A methionine in a loop of Protein S100 is the landmark of this site, sitting beside a largely hydrophobic surface formed by the target's helices. The binder is a 77-residue helical minibinder. All structures and binding effects here are computed predictions rather than measurements.

Target sequence: MPFNAKTLTFSLRIMSSELEKAMITIVQVFHKYSRHKCKLKKADLKDLINNEMSQFIMKIQDKDTLDLLFSDLDQNGDREIDFHEFIPLIAMVTSACHDLFILEHSH

Starting binder: SARLRILIILLVFHKIAEEEGDEKTMRIIERMIRRLTRSGESPATLLRKFISIAEREGDSQVSRMLIAMLKKELARQ

That methionine is target M58, which shares a backbone hydrogen bond with binder L11. Binder helix 1 supplies most of the interface, helix 2 reaches target M58, D64, T65 and L68, and helix 4 meets target D99, L103 and E104. Each round changes the baseline, meaning the best design so far.

## Round 1: E19Y

With E19Y, binding is expected to stay level with the baseline. The helix 1 glutamate only grazes target Q55, and tyrosine finds no lasting partner. Binder V12 picks up target I57 and A96 without evident benefit, so the change is dropped.

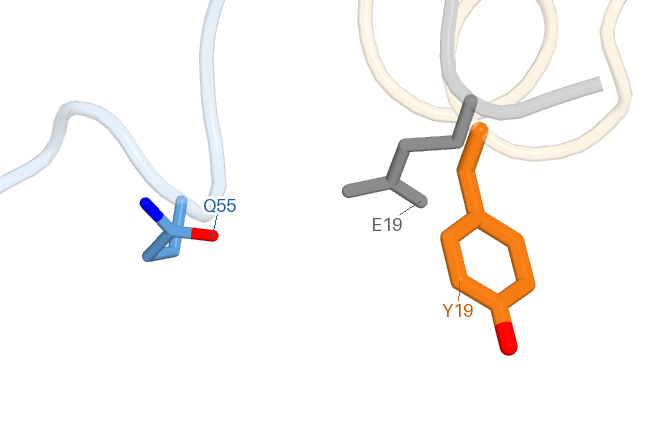
E19Y near target Q55, with the old side chain in gray, the new one in orange and the target in blue. Only one of the repeated predictions is pictured each time, with dashes for its possible hydrogen bonds; the text goes by what most predictions agree on, which may be fewer bonds.

## Round 2: I8Q and L11M

The prediction for I8Q with L11M is a large loss of binding. Both helix 1 positions keep their partners: target M92 and V93 for position 8, and target I57, M58 and I60 for position 11, backbone hydrogen bond included. Burying a polar amide against hydrophobic residues is plausibly costly, as is a more flexible side chain at 11, but the effects can't be separated. Neither change is kept.

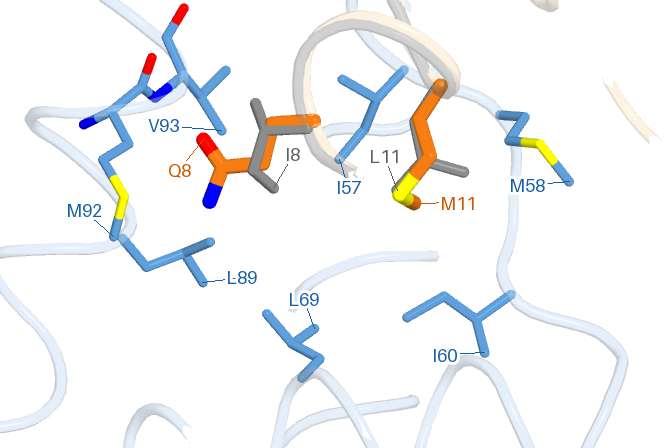
I8Q and L11M among target I57, M58, I60, M92 and V93.

## Round 3: I8L and R64Q

Carrying I8L and R64Q, the binder is predicted to bind less well than the baseline. Leucine still rests on target M92 and V93 and adds L89. On helix 4, glutamine loses the arginine's hydrogen bond to the backbone of target L103 and most of its packing there. That loss or the altered branching at position 8 could be responsible, and the baseline stands.

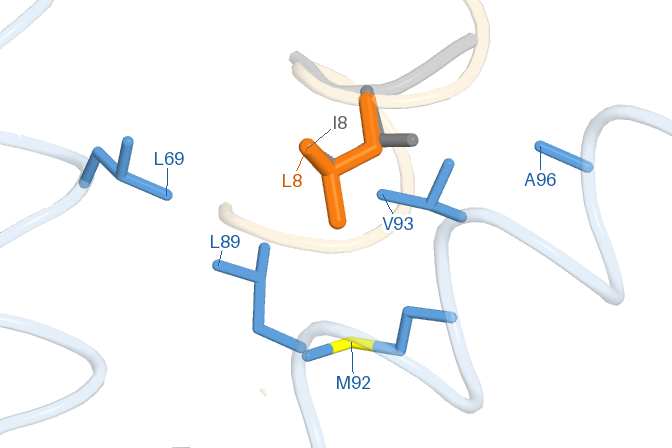
I8L beside target L89, M92 and V93.

## Round 4: R5K and I16V

The calculations indicate that R5K with I16V is neutral for complex formation. Both are conservative helix 1 swaps. Lysine lies against target M92 as arginine does, while the shorter valine hardly reaches target L100. Binder Q61 gains packing with target L103, perhaps in compensation. Neither change carries forward.

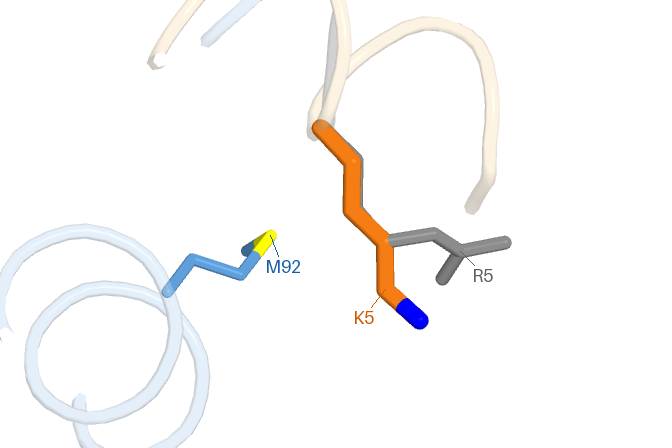
R5K next to target M92.

## Round 5: I29V

Once I29V is in, predicted binding remains about where it was. Neither side chain at this helix 2 position has a stable contact with the target, which probably explains the indifference. Elsewhere, binder V12 gains target A96 and binder M65 loses target L103. The baseline keeps I29.

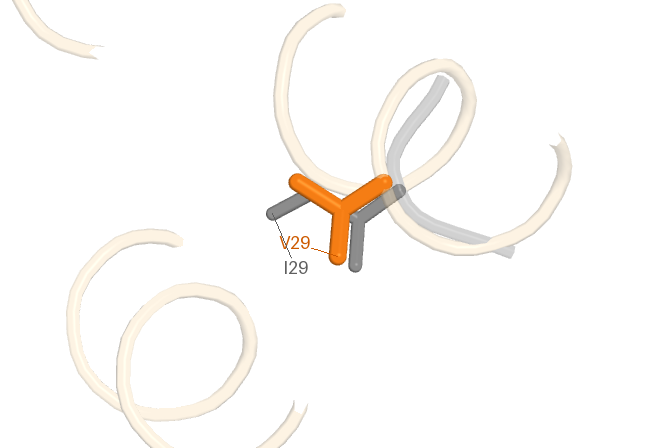
I29V, with no target residue close enough to draw.

## Round 6: K15W

For K15W, the computed verdict is a severe impairment. The helix 1 lysine hydrogen-bonds to the backbone of target S54 and lies along Q55, F56 and I57. Tryptophan makes the same contacts, so they don't explain the drop. This target loop may prefer a slender, positively charged side chain to a rigid ring. K15 stays.

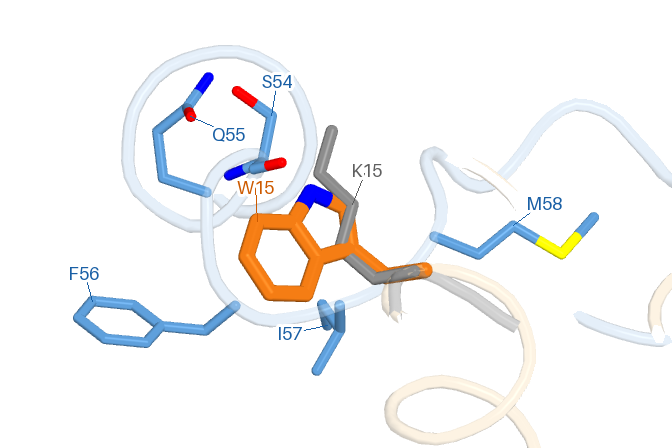
K15W at the target loop from S54 to M58.

## Round 7: F13T and K15W

With F13T and K15W together, the binder is modelled as far weaker than the baseline. Threonine on helix 1 gives up most of the phenylalanine's contact with target L100, although binder I9 now reaches that leucine. Tryptophan again retains the loop contacts. Since K15W alone is so damaging, this says little about F13T, and both are discarded.

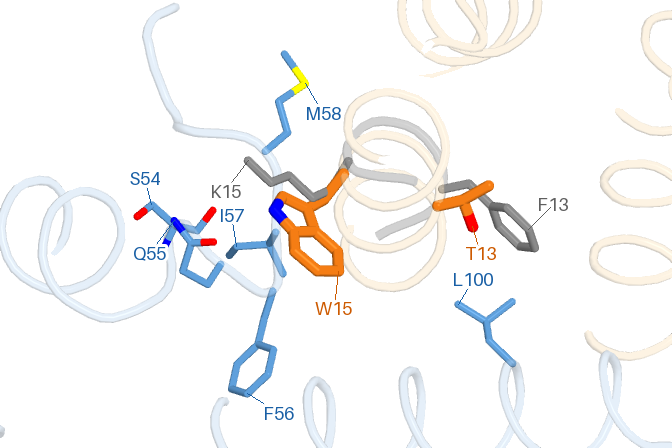
F13T and K15W with target L100 and the loop from S54 to M58.

## Round 8: R3Y

By calculation, R3Y neither favors nor disfavors the complex. The arginine, early in helix 1, just brushes target L68, and tyrosine makes no consistent contact. There seems to be little here to lose, and the baseline is unchanged.

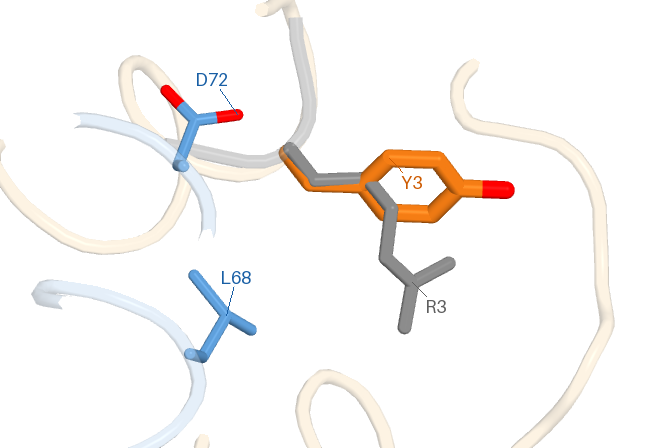
R3Y near target L68 and D72.

## Round 9: H14A

With H14A, binding is expected to increase over the baseline. Alanine on helix 1 still touches target M58, and binder E18 and M26 now pack against that methionine too, while binder L11 stops doing so. A reasonable inference is that removing the polar imidazole ring lets the methionine settle more comfortably between helices 1 and 2. H14A joins the baseline.

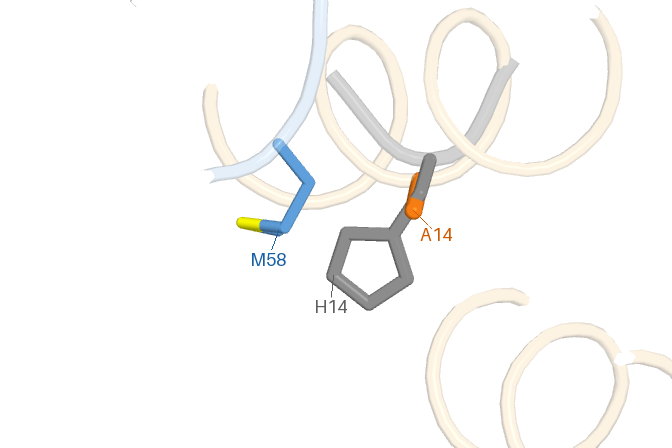
H14A beside target M58.

## Round 10: E18I and Q61N

E18I with Q61N is predicted to be a wash. On helix 1, isoleucine takes over the glutamate's packing against target M58, and binder L11 regains its own. On helix 4, asparagine trades a hydrogen bond to target E104 for contact with target L103. The effects may be small or may cancel, and neither change is kept.

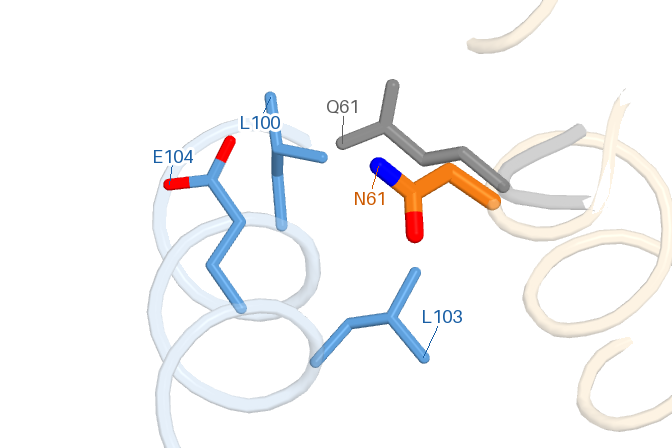
Q61N near target L100, L103 and E104.

## Round 11: L7H and A14L

Carrying L7H and A14L on helix 1, the binder is expected to bind far more weakly. Binder L7 touches target T65 in this baseline, and histidine also meets L68 and L69, putting a polar ring against two leucines. Position 14 stays on target M58. Three binder contacts disappear: S1 with target D72, L11 with target I60, and M26 with target M58. The helix may be seated less well, though this pair alone can't say which change is responsible. Both are dropped.

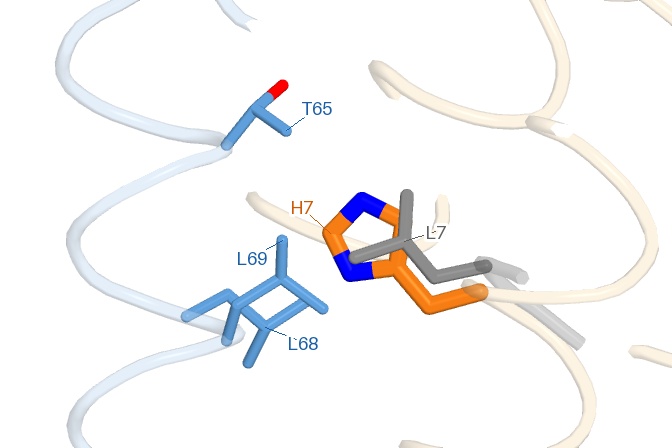
L7H among target T65, L68 and L69.

## Round 12: I33V

The calculations rate I33V as neutral for binding. In this baseline the helix 2 isoleucine only skims target T65, as does valine, so the lost methyl group probably does little. Binder I16 gains target L100, while binder Q61 loses its hydrogen bond to target E104. I33 is retained.

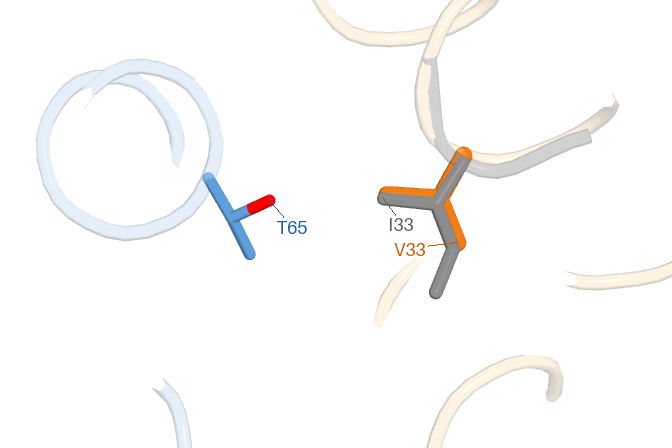
I33V near target T65.

## Round 13: R3I

After R3I, predicted binding holds level with the baseline. The arginine now rests against target L68 and isoleucine does likewise, suggesting that the charge is dispensable. Binder L7 gains target L68, and the hydrogen bond from binder Q61 to target E104 again lapses without a net penalty. The change is not adopted.

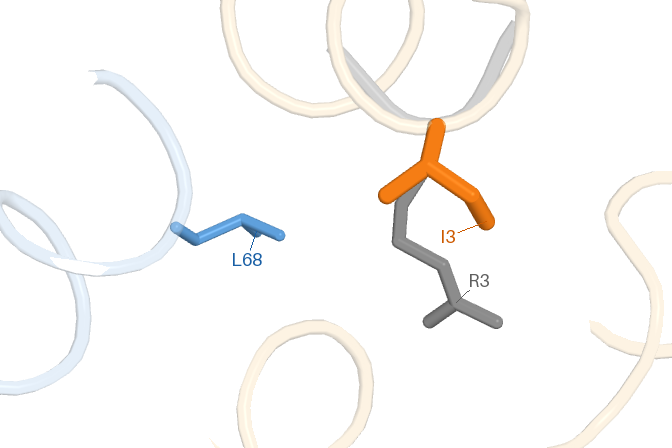
R3I beside target L68.

## Round 14: A14L

A14L alone is a probable wash in the prediction. Leucine packs against target M58, while binder M26 loses that contact. Position 14 therefore seems to accept some bulk, and histidine's drawback may be polarity or shape more than size. This also points to L7H, alone or in combination, as the trouble in round 11. The baseline keeps A14.

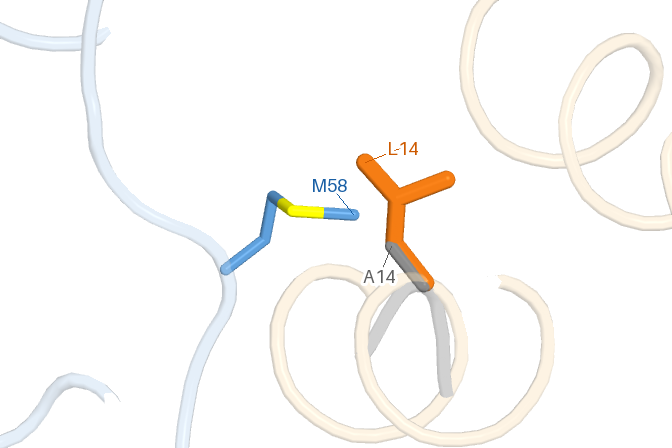
A14L beside target M58.

## Round 15: K15R

With K15R, the binder's modelled affinity is essentially unchanged. Arginine preserves the hydrogen bond to the backbone of target S54 and the packing along Q55, F56 and I57. It adds a hydrogen bond to target Q55 but loses M58. Set against tryptophan, this supports a preference for a long, flexible cation. Lysine remains.

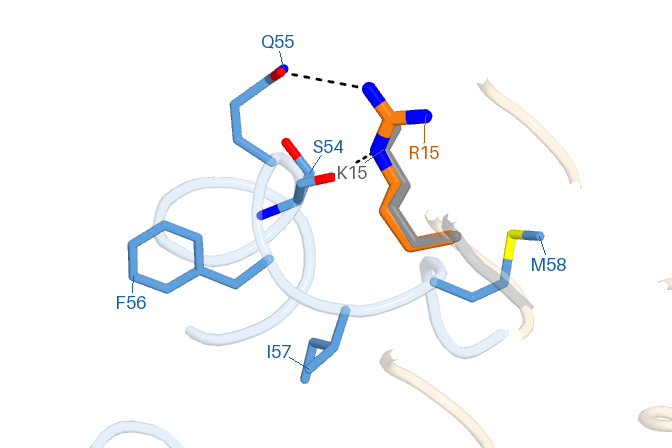
K15R along target S54, Q55, F56, I57 and M58.

## Round 16: F13L and M65R

The calculations indicate that F13L with M65R favors complex formation. Leucine at 13 maintains contact with target L100. On helix 4, the methionine lies against target D99, L100 and L103, whereas arginine forms a salt bridge with target E104.

The surroundings shift as well. Binder A68 gains target L103, and binder M69 gains target A96 and L100, while binder I9, Q61 and R64 each lose a contact. Charge pairing and repacking of helix 4 could explain the gain, but neither change is tested alone. Both enter the baseline.

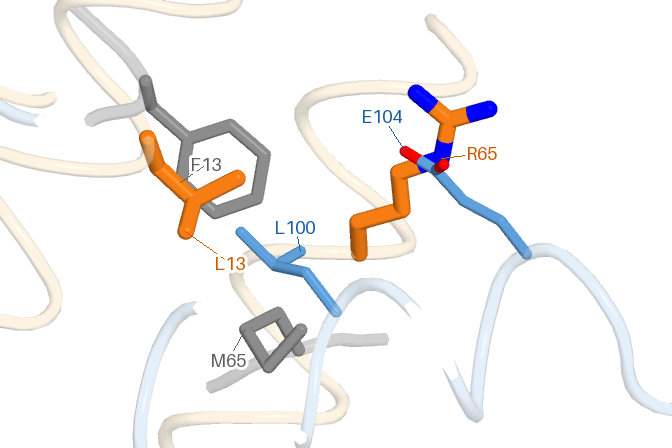
F13L and M65R with target L100 and E104, the old binder overlaid on the new pose.

## Round 17: L4G

With L4G, binding is expected to rise above the baseline. The leucine near the start of helix 1 packs against target L69, D72, L73 and M92, while glycine only grazes D72 and M92. Losing contacts doesn't explain an improvement. Perhaps the leucine crowds this spot and its removal lets the helix sit better. L4G is kept.

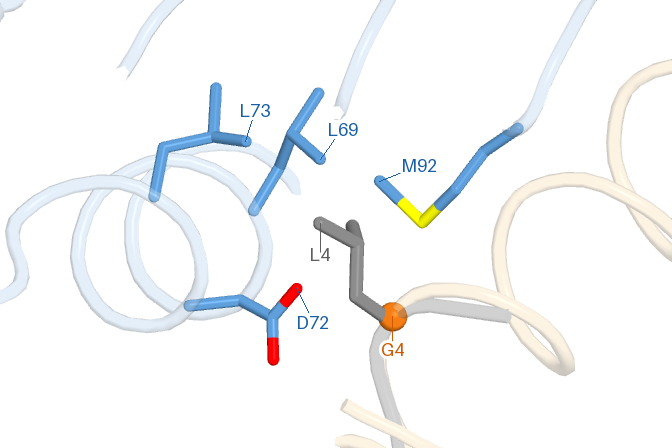
L4G facing target L69, D72, L73 and M92.

## The resulting design and what the target favors

The best design overall carries L4G, F13L, H14A and M65R. It is predicted to bind far better than the start, with a confidently modelled interface.

Final binder: SARGRILIILLVLAKIAEEEGDEKTMRIIERMIRRLTRSGESPATLLRKFISIAEREGDSQVSRRLIAMLKKELARQ

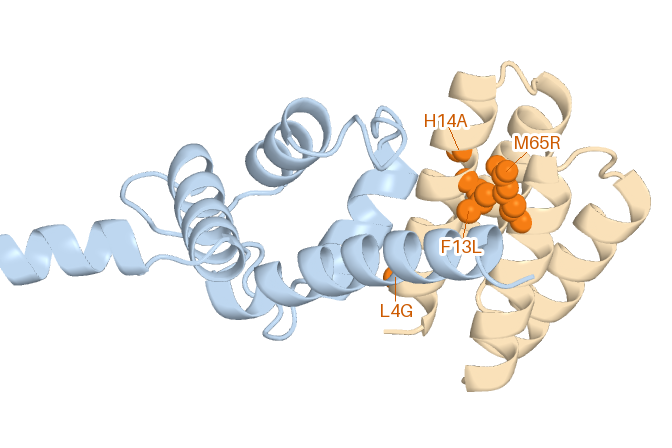
The final complex, with the target in pale blue, the binder in pale orange and side chains that differ from the start as orange spheres.

The predictions favor an aliphatic face on binder helix 1: L7 against target T65, L68 and L69, I8 against target M92 and V93, and L11 against target I57 and I60, with its backbone bonded to M58. Around target M58, they favor alanine or leucine over histidine at binder position 14, with binder E18 and M26 also touching the methionine in the final design. Binder position 15 suits lysine or arginine, lying along the target loop and bonding to the backbone of S54.

At binder position 4, glycine is preferred to leucine. Toward the other end of the site, the favored combination is leucine at 13 and arginine at 65, the latter paired with target E104, while binder A68 and M69 cover the nearby hydrophobic surface. The swaps tried at binder positions 3, 19, 29 and 33 make little predicted difference.

The clearest thing to avoid is tryptophan at binder position 15. The predictions also argue against polar side chains at 7 and 8, although that evidence comes from paired changes, and against combining I8L with R64Q.